# Nanobody mutations at the interface with a glycolipid-binding domain-containing protein

The target was a glycolipid-binding domain-containing protein from Phyllobacteriaceae.

Target sequence: MPEDVKIIRWREWDGPGLEHLVLQERAGEVSADSVAVCSGQTPFAVRYRIACDVGWHARRVVVDMIGSGRTLVLAADGDGRWTRDGLPMPELDGIFDPDLTITPFTNTLPIRRLQLSAGQSAEITTAFIDFPALTVVANPQRYTCLEEGRRYLYESRASDFRRELEIDRNGLVVDYPDFWRRG

Starting nanobody, numbered sequentially along the chain: QVQLQESGGGLVQAGGSLKLSCTASGLTDDINVMGWFRQIARKKREFVASIRLGGNITNYLDSVKGRFIISRDDAKNTLYLQMNSLKPEDTAVYYCAASQAFFGWHLPEAYDYWGQGTQVTVSS

This is the structural model for those sequences.
């Protein structure tokens, strides 16, 4: 099984933060296990694990705030039903993608799931997980494929936030301008 | 305790300009972003603009981009919103806000501290 494991590292664009991701793809199932060291005004570190099914629908997100004992478990049934720590979250009904604000990894999930052709766009809503409070809200976004397998436009639907993401052959971010780069 | 106080609101004719100020006190080292929101009666607060501290990344509501400019004076602990080419639909109570959130700049749920608001009225 040595060829089904990828080790991916990202650096913060303008800071000392770093992420180390171990990604495993086996028979279409995806397992991501990562530690992100996040700088900013108050630094923190996070371990997260994400499991996706064969269609790149997220099924489980586990977050551990290192050193604090604070955790989060989101689970999805694959049909848009979600629980948080075992309790139903109907406000996330119909959502397939988590979006963890401390990593570019979760941008890969809709890119792989949607399989957009050049020029196509998709409006989606994500389970937007923000830090350090571990808030979870539904967040509308748009992805546009600019160049298949290479460049995608990420857009917030609530603001003018737009970034052209460069990805590798596996849909993993190489450059997220102003935020992260592969390193 | 973080405290935010807006000023500079008022009545202005369409096409005019107004500059809002937000004086901040007690800002802690863990504040990552400051922003402006607005609210028309009986509606949800609407994101207007944000500025990420440290990197000075700014974001705007699409309908105000090019007309509004968010800025900050670190020496005075003051956040500004320069509002140009004002339209009647810009009429609202404007709120200053501050957040520890790493990323959720456009979401009011992401902001921990809020001012009391200042009224801006744009007449036709």
């Amino acid at each position: 099984m040595p060829e089904d494991v990828k080790i991916i590292r990202w650096r913060e664009w303008d800071g000392p933060g770093l992420e180390h991701l171990v990604l495993q793809e086996r028979a279409g199932e995806v397992s991501a296990d990562s530690v992100a060291v996040c700088s900013g005004q108050t630094p923190f570190a996070v371990r997260y694990r994400i499991a996706c099914d064969v269609g790149w629908h997220a099924r489980r997100v586990v977050v551990d705030m290192i050193g604090s004992g604070r955790t989060l478990v989101l689970a999805a049934d694959g049909d848009g039903r979600w629980t948080r720590d075992g309790l139903p979250m109907p406000e996330l009904d119909g959502i397939f993608d988590p979006d963890l604000t401390i990593t570019p990894f979760t941008n890969t999930l809709p890119i792989r799931r949607l399989q957009l052709s050049a020029g196509q766009s998709a409006e989606i809503t994500t389970a937007f997980i923000d830090f350090p409070a571990l808030t979870v809200v539904a967040n509308p976004q748009r992805y546009t494929c600019l160049e298949e397998g290479r460049r995608y436009l990420y857009e917030s639907r609530a603001s003018d936030f737009r970034r052209e993401l460069e990805i590798d052959r596996n849909g993993l971010v190489v450059d997220y301008p102003d935020f992260w780069r592969r390193g | 305790q973080v405290q935010l106080q807006e000023s500079g609101g008022g009545l202005v004719q369409a096409g005019g300009s107004l500059k809002l100020s937000c004086t901040a006190s007690g800002l802690t080292d863990d504040i990552n972003v400051m922003g402006w929101f607005r609210q028309i009666a009986r509606k949800k607060r609407e994101f207007v603009a944000s500025i990420r501290l440290g990197g000075n990344i700014t974001n705007y509501l699409d309908s105000v981009k090019g007309r509004f400019i968010i800025s900050r004076d670190d020496a005075k602990n003051t956040l500004y919103l320069q509002m140009n080419s004002l339209k009647p639909e810009d009429t609202a109570v404007y709120y200053c806000a501050a957040s520890q959130a790493f990323f959720g700049w456009h979401l009011p749920e992401a902001y921990d501290y809020w001012g009391q608001g200042t009224q801006v009225t744009v007449s036709s």

All structures and outcomes here were computed predictions, not laboratory measurements.

## CDR3 and CDR2 contacts

The first candidate changed binder Ala101 to Leu in CDR3, where the alanine grazed target Asp130 and Phe131. It was predicted to be a poorer binder than the starting design, which remained the reference. No reliable pose emerged, possibly because leucine was too large for the site.

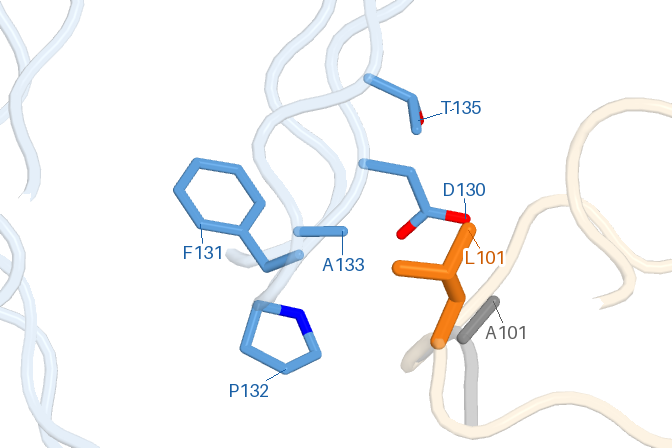
Ala101 to Leu near target Asp130 and Phe131, with the old side chain gray, the new one orange and target residues blue. The close-ups each come from a single predicted structure, whose polar contacts are dashed; the discussion ignores those that don't recur across predictions.

In CDR2, binder Ile57, which rested against target Phe179, was changed to Lys. The mutation weakened predicted binding. The placement was uncertain, but a charged group may have been a poor substitute for a hydrophobic contact.

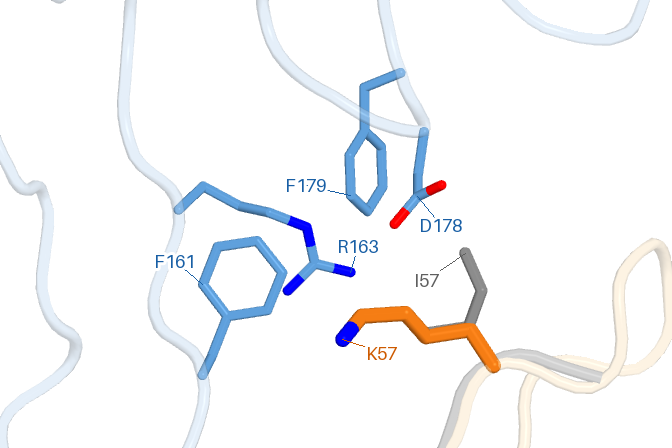
Ile57 to Lys near target Asp178 and Phe179, with the variant laid onto the earlier pose.

Binder Asn59 to Arg replaced a CDR2 residue that hydrogen-bonded to target Asp160 and contacted Phe161. With this mutation, binding was presumably reduced. No dependable pose resulted; despite its complementary charge, arginine may have been too long to reproduce the bond to Asp160.

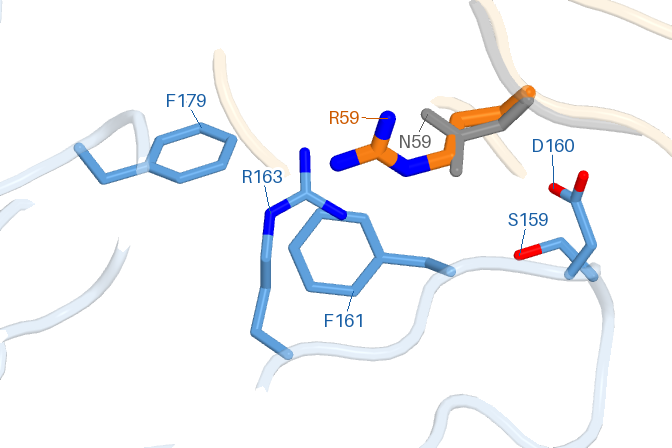
Asn59 to Arg near target Asp160 and Phe161, with the variant laid onto the earlier pose.

Binder Arg52, also in CDR2 and only just reaching target Phe179, was changed to Tyr. The modelled complex was likely looser than that of the reference. Its pose was unresolved, and the slight original contact did not explain the loss.

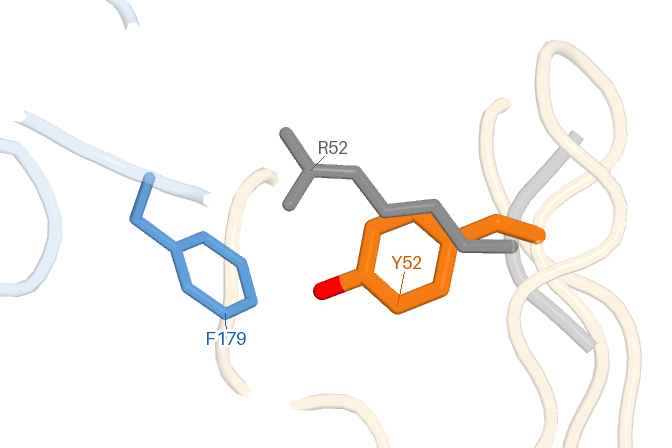
Arg52 to Tyr beside target Phe179.

## CDR3 along the target's Phe128 and Asp130 strand

Binder Leu107 to Ile altered a side chain lying against target Phe128. The variant showed better predicted binding and became the reference. Isoleucine kept the Phe128 contact and added one with Val137, suggesting that branching nearer the backbone suited this hydrophobic patch.

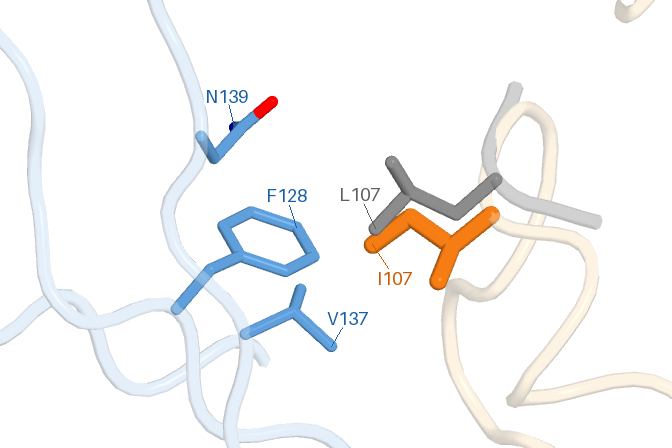
Leu107 to Ile with target Phe128, Val137 and Asn139.

Binder Ala101, now skimming target Asp130, Phe131 and Pro132, was changed to Phe. Predicted binding fell sharply. As with leucine, no reliable pose was found, consistent with little room at this position.

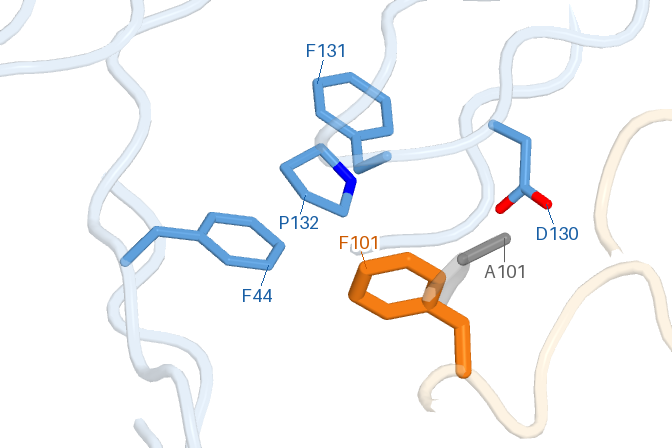
Ala101 to Phe near target Asp130, Phe131 and Pro132.

Binder Phe103 to Val replaced a ring that contacted target Thr101 and Phe179, on a residue whose backbone hydrogen-bonded to Asp130. This candidate was predicted to bind less well than the reference. Valine retained those interactions, but binder Ile57 lost contact with Phe179. The shorter side chain may have filled the site less completely.

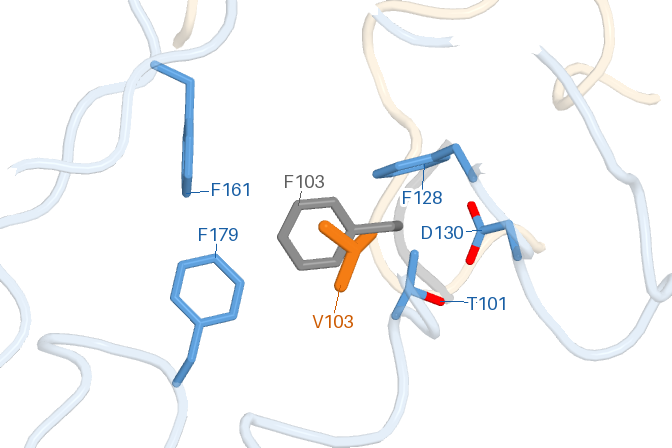
Phe103 to Val with target Thr101, Asp130 and Phe179.

## Peripheral residues and the CDR3 tip

Binder Glu109, in CDR3 and in marginal contact with target Thr135 and Val137, was changed to Tyr. The mutation greatly weakened predicted binding. The candidate could not be placed with confidence, and such light contacts did not account for so large an effect.

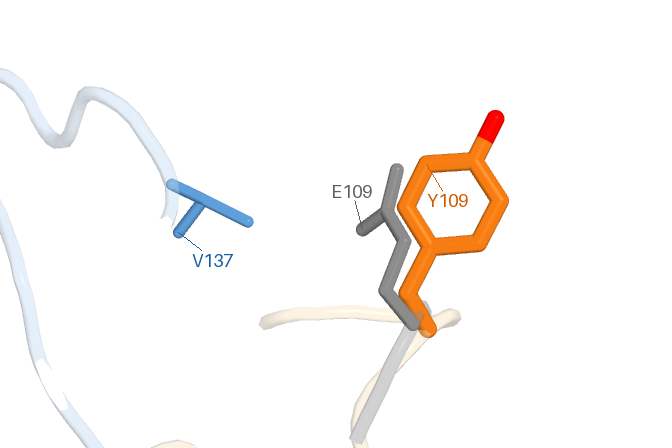
Glu109 to Tyr beside target Val137.

Binder Phe103, still against target Thr101 and Phe179 with its backbone bonded to Asp130, was next changed to Glu. Binding was presumably reduced. The same contacts persisted, so the cost may have come from placing a negative charge among aromatic rings and near Asp130.

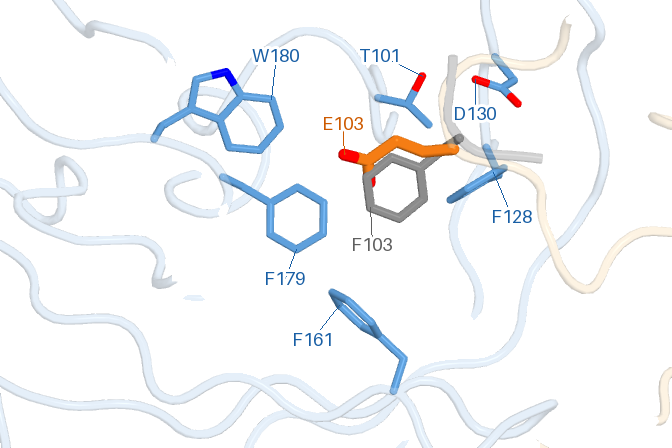
Phe103 to Glu with target Thr101, Asp130 and Phe179.

In CDR1, binder Asp30 to Tyr changed a residue that brushed target Gln41 and Thr42. The modelled complex was likely no different in strength, and the reference was kept. Tyrosine stayed just as peripheral. Elsewhere, binder Phe102 traded its packing against Phe131 for Trp180 and binder Phe103 reached Phe128, with no apparent net benefit.

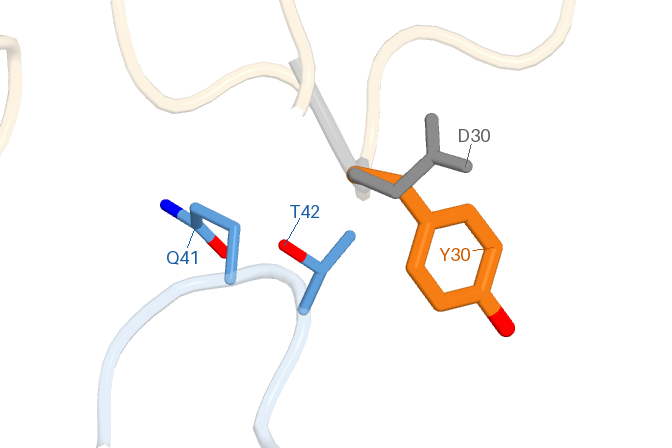
Asp30 to Tyr near target Gln41 and Thr42.

Binder Gly104, whose backbone hydrogen-bonded to target Asp130, was changed to Pro. The variant showed much poorer predicted binding. No trustworthy pose was obtained. Proline lacks an amide hydrogen and restricts the backbone, so it probably disrupted both the bond and the shape of the loop.

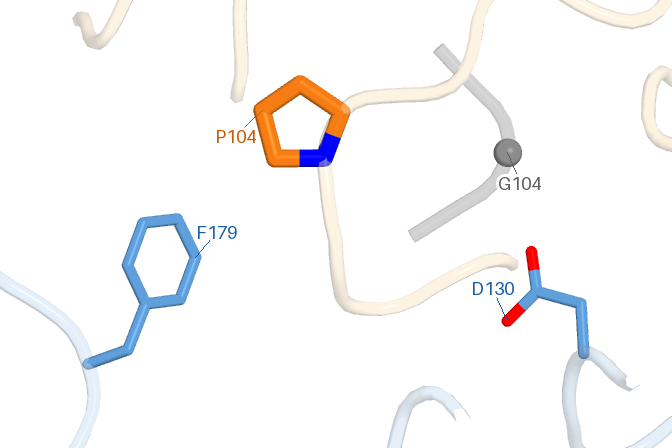
Gly104 to Pro near target Asp130 and Phe179, with the variant laid onto the earlier pose.

Binder Phe102 to Tyr modified a ring nestled among target Cys38, Phe44, Thr101, Ile102 and Phe131, on a residue that also formed a main-chain hydrogen bond with Phe131. Predicted binding improved, and this candidate became the reference. Tyrosine preserved these interactions and hydrogen-bonded to target Glu12, while binder Asn32 came to rest against Gln41. The hydroxyl likely supplied a polar partner without sacrificing the ring's fit.

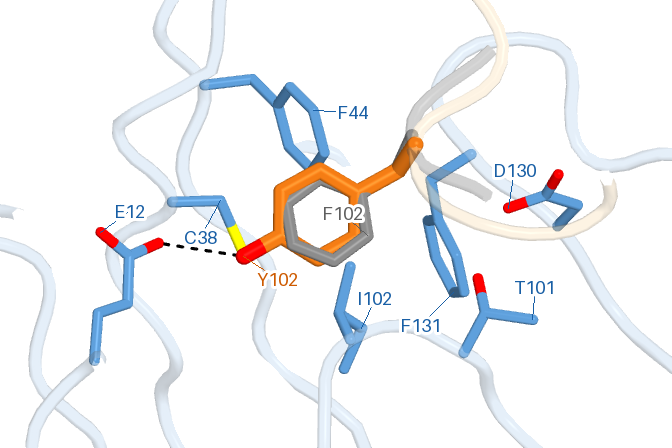
Phe102 to Tyr with target Glu12, Cys38, Phe44, Ile102 and Phe131.

## CDR3 near the target's Thr101 and Phe179

Binder Trp105, which lay against target Phe179, was changed to Arg. The result was predicted to be a far poorer binder than the reference. Arginine contacted Phe128 instead. Binder Ile57 gained a contact with Asp178 and binder His106 with Ser159 and Phe161, but binder Asn32 left Gln41, and the hydrogen bonds from binder Asn59 to Asp160 and from the binder Phe103 backbone to Asp130 were lost. The broad indole may have held the neighboring residues in position.

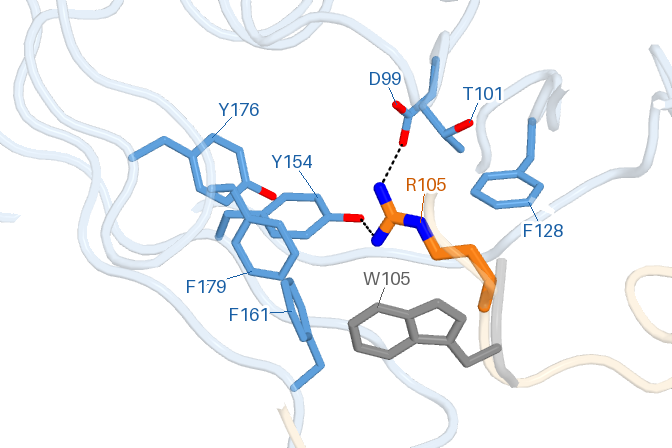
Trp105 to Arg with target Phe128, Phe161 and Phe179.

Binder Phe103 to Gln replaced a ring that now touched target Thr101, Phe161 and Phe179, with the backbone bonded to Asp130. The mutation greatly strengthened predicted binding and was carried into the reference. Glutamine gave up Phe161 but kept the other interactions and hydrogen-bonded to the backbone of target Thr101. The binder Tyr102 backbone also gained a bond to Asp130, although binder Ile57 lost Phe179 and binder Asn59 lost Phe161. A neutral amide can donate a hydrogen bond, which the side chains of valine and charged glutamate cannot, and this may explain the difference. Those two, however, had been tested before Tyr102 was present.

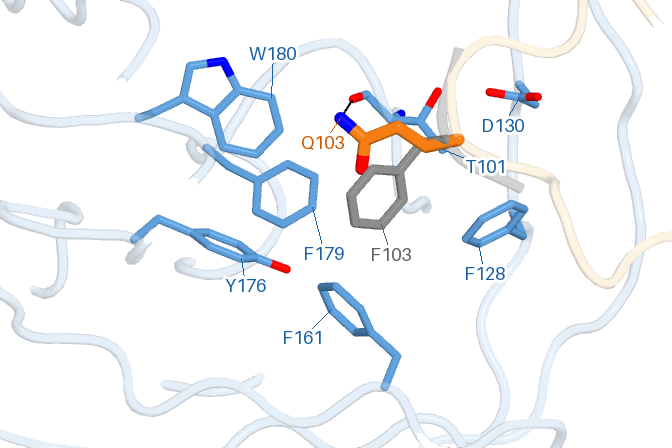
Phe103 to Gln with target Thr101, Asp130, Phe161 and Phe179.

Binder Ala101, lightly touching target Asp130 and Phe131, was changed to Ser. Binding was presumably reduced. Serine hydrogen-bonded to Asp130, but the bond from the binder Tyr102 backbone to that residue disappeared, suggesting competition. Every replacement tried here was larger than alanine, so crowding may also have contributed.

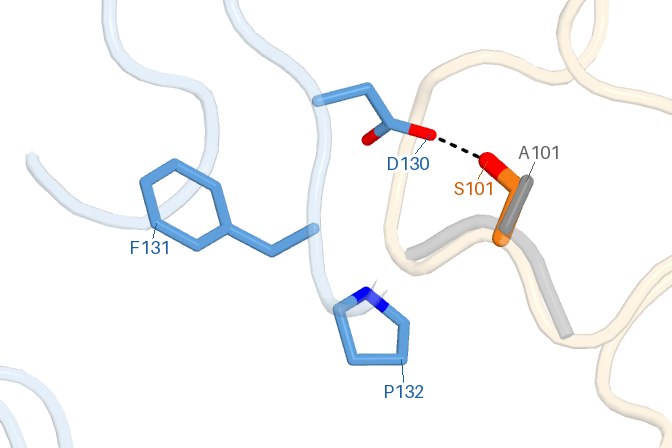
Ala101 to Ser with target Asp130, Phe131 and Pro132.

Binder Trp105 to Arg was tested again in the updated reference, where the tryptophan leaned on target Phe161. The modelled complex was likely looser than that of the reference. Arginine contacted Phe128 and Phe161 and hydrogen-bonded to Tyr154, and binder Ile57, Asn59 and His106 gained contacts with Phe179, Phe161 and Ser159, respectively. However, binder Asn59 again lost its bond to Asp160, binder Asn32 left Gln41, and binder His106 left Phe128. The new contacts apparently did not compensate for removing the indole.

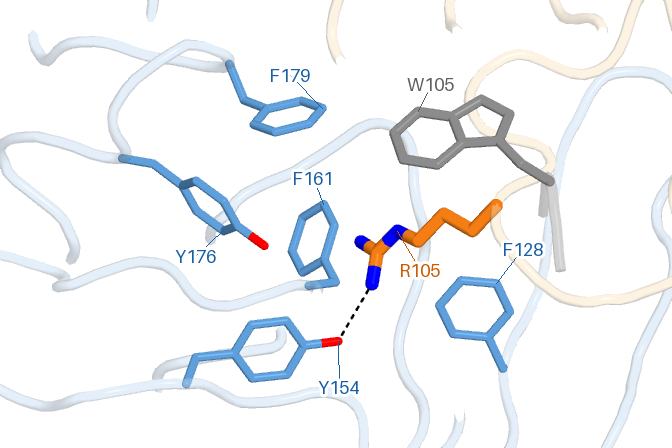
Trp105 to Arg with target Phe128, Tyr154 and Phe161.

## The CDR2 edge and the target's Asn139

Binder Ile57, by then without a stable target contact, was changed to Arg. The variant showed much poorer predicted binding. Arginine lay against target Asp178 and hydrogen-bonded to its backbone, and the pose shifted. The backbones of binder Asp29 and Ile31 bonded to Thr42 and Gln41, respectively, and binder Leu61 met Asp160. Binder Asn32, Phe47 and Asn59 lost their respective interactions with Gln41, Ser159 and Asp160. Together with the lysine result, this suggested that a long cationic side chain here disturbed the docking.

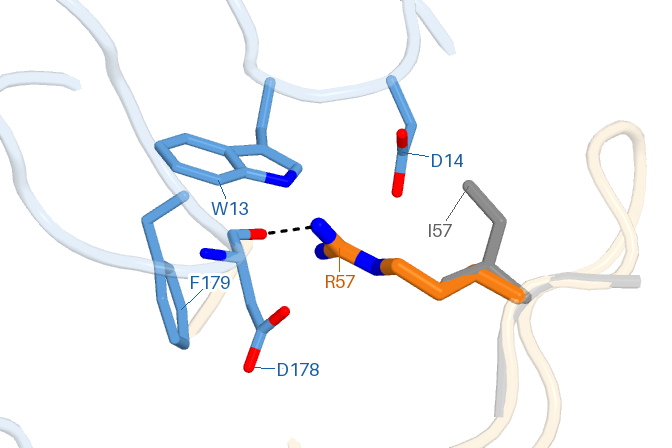
Ile57 to Arg near target Asp178 and Phe179, with the old binder laid onto the new pose.

Binder His106 to Trp replaced a CDR3 residue that contacted target Phe128 and Ala158 and hydrogen-bonded to Asn139. Predicted binding declined. Tryptophan touched the same residues but made no hydrogen bond to Asn139, a loss that its larger surface apparently did not offset.

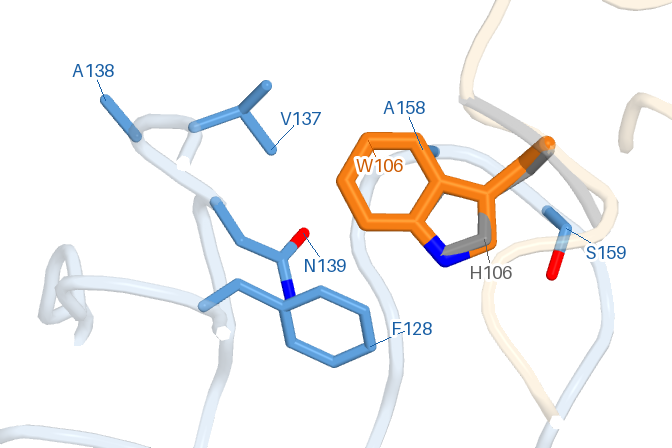
His106 to Trp with target Phe128, Asn139 and Ala158.

## The resulting interface

The best design combined Leu107 to Ile, Phe102 to Tyr and Phe103 to Gln. It had a confidently modelled interface and was predicted to bind far better than the start.

Final sequence: QVQLQESGGGLVQAGGSLKLSCTASGLTDDINVMGWFRQIARKKREFVASIRLGGNITNYLDSVKGRFIISRDDAKNTLYLQMNSLKPEDTAVYYCAASQAYQGWHIPEAYDYWGQGTQVTVSS

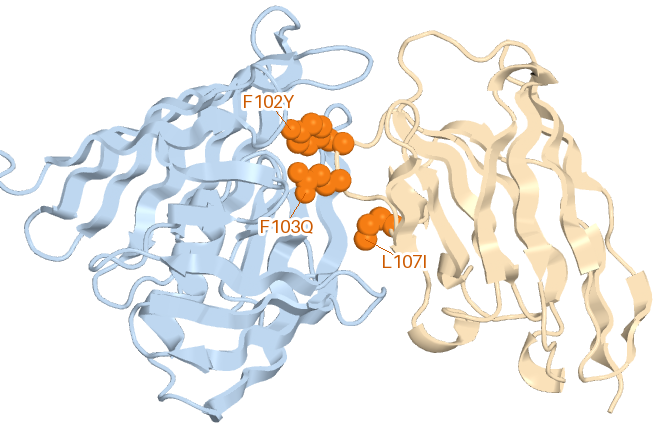
The final complex, with the target pale blue, the binder pale orange and side chains that differ from the start as orange spheres.

The predictions favored an interface carried by binder CDR3, with the backbone of residues 102 to 104 hydrogen-bonded to target Asp130. Position 102 suited an aromatic ring with a hydroxyl for Glu12, and 103 a neutral amide able to reach the backbone of target Thr101. The preferred neighbors were a small alanine at 101, glycine at 104, tryptophan at 105 against Phe161, histidine at 106 bonded to Asn139, and isoleucine at 107 across Phe128 and Val137. Outside CDR3, binder Asn59 and the framework residues Tyr60 and Lys65 held target Asp160, while binder Asp62 formed a salt bridge with Arg162; of these, only Asn59 was varied.

The predictions disfavored enlarging binder position 101, valine or glutamate at 103, proline at 104, tryptophan at 106, tyrosine at 52 or 109, and long positive side chains at 57, 59 or 105. New hydrogen bonds were favored when they added to the existing network, and not when they displaced the bonds to target Asp130 or Asp160.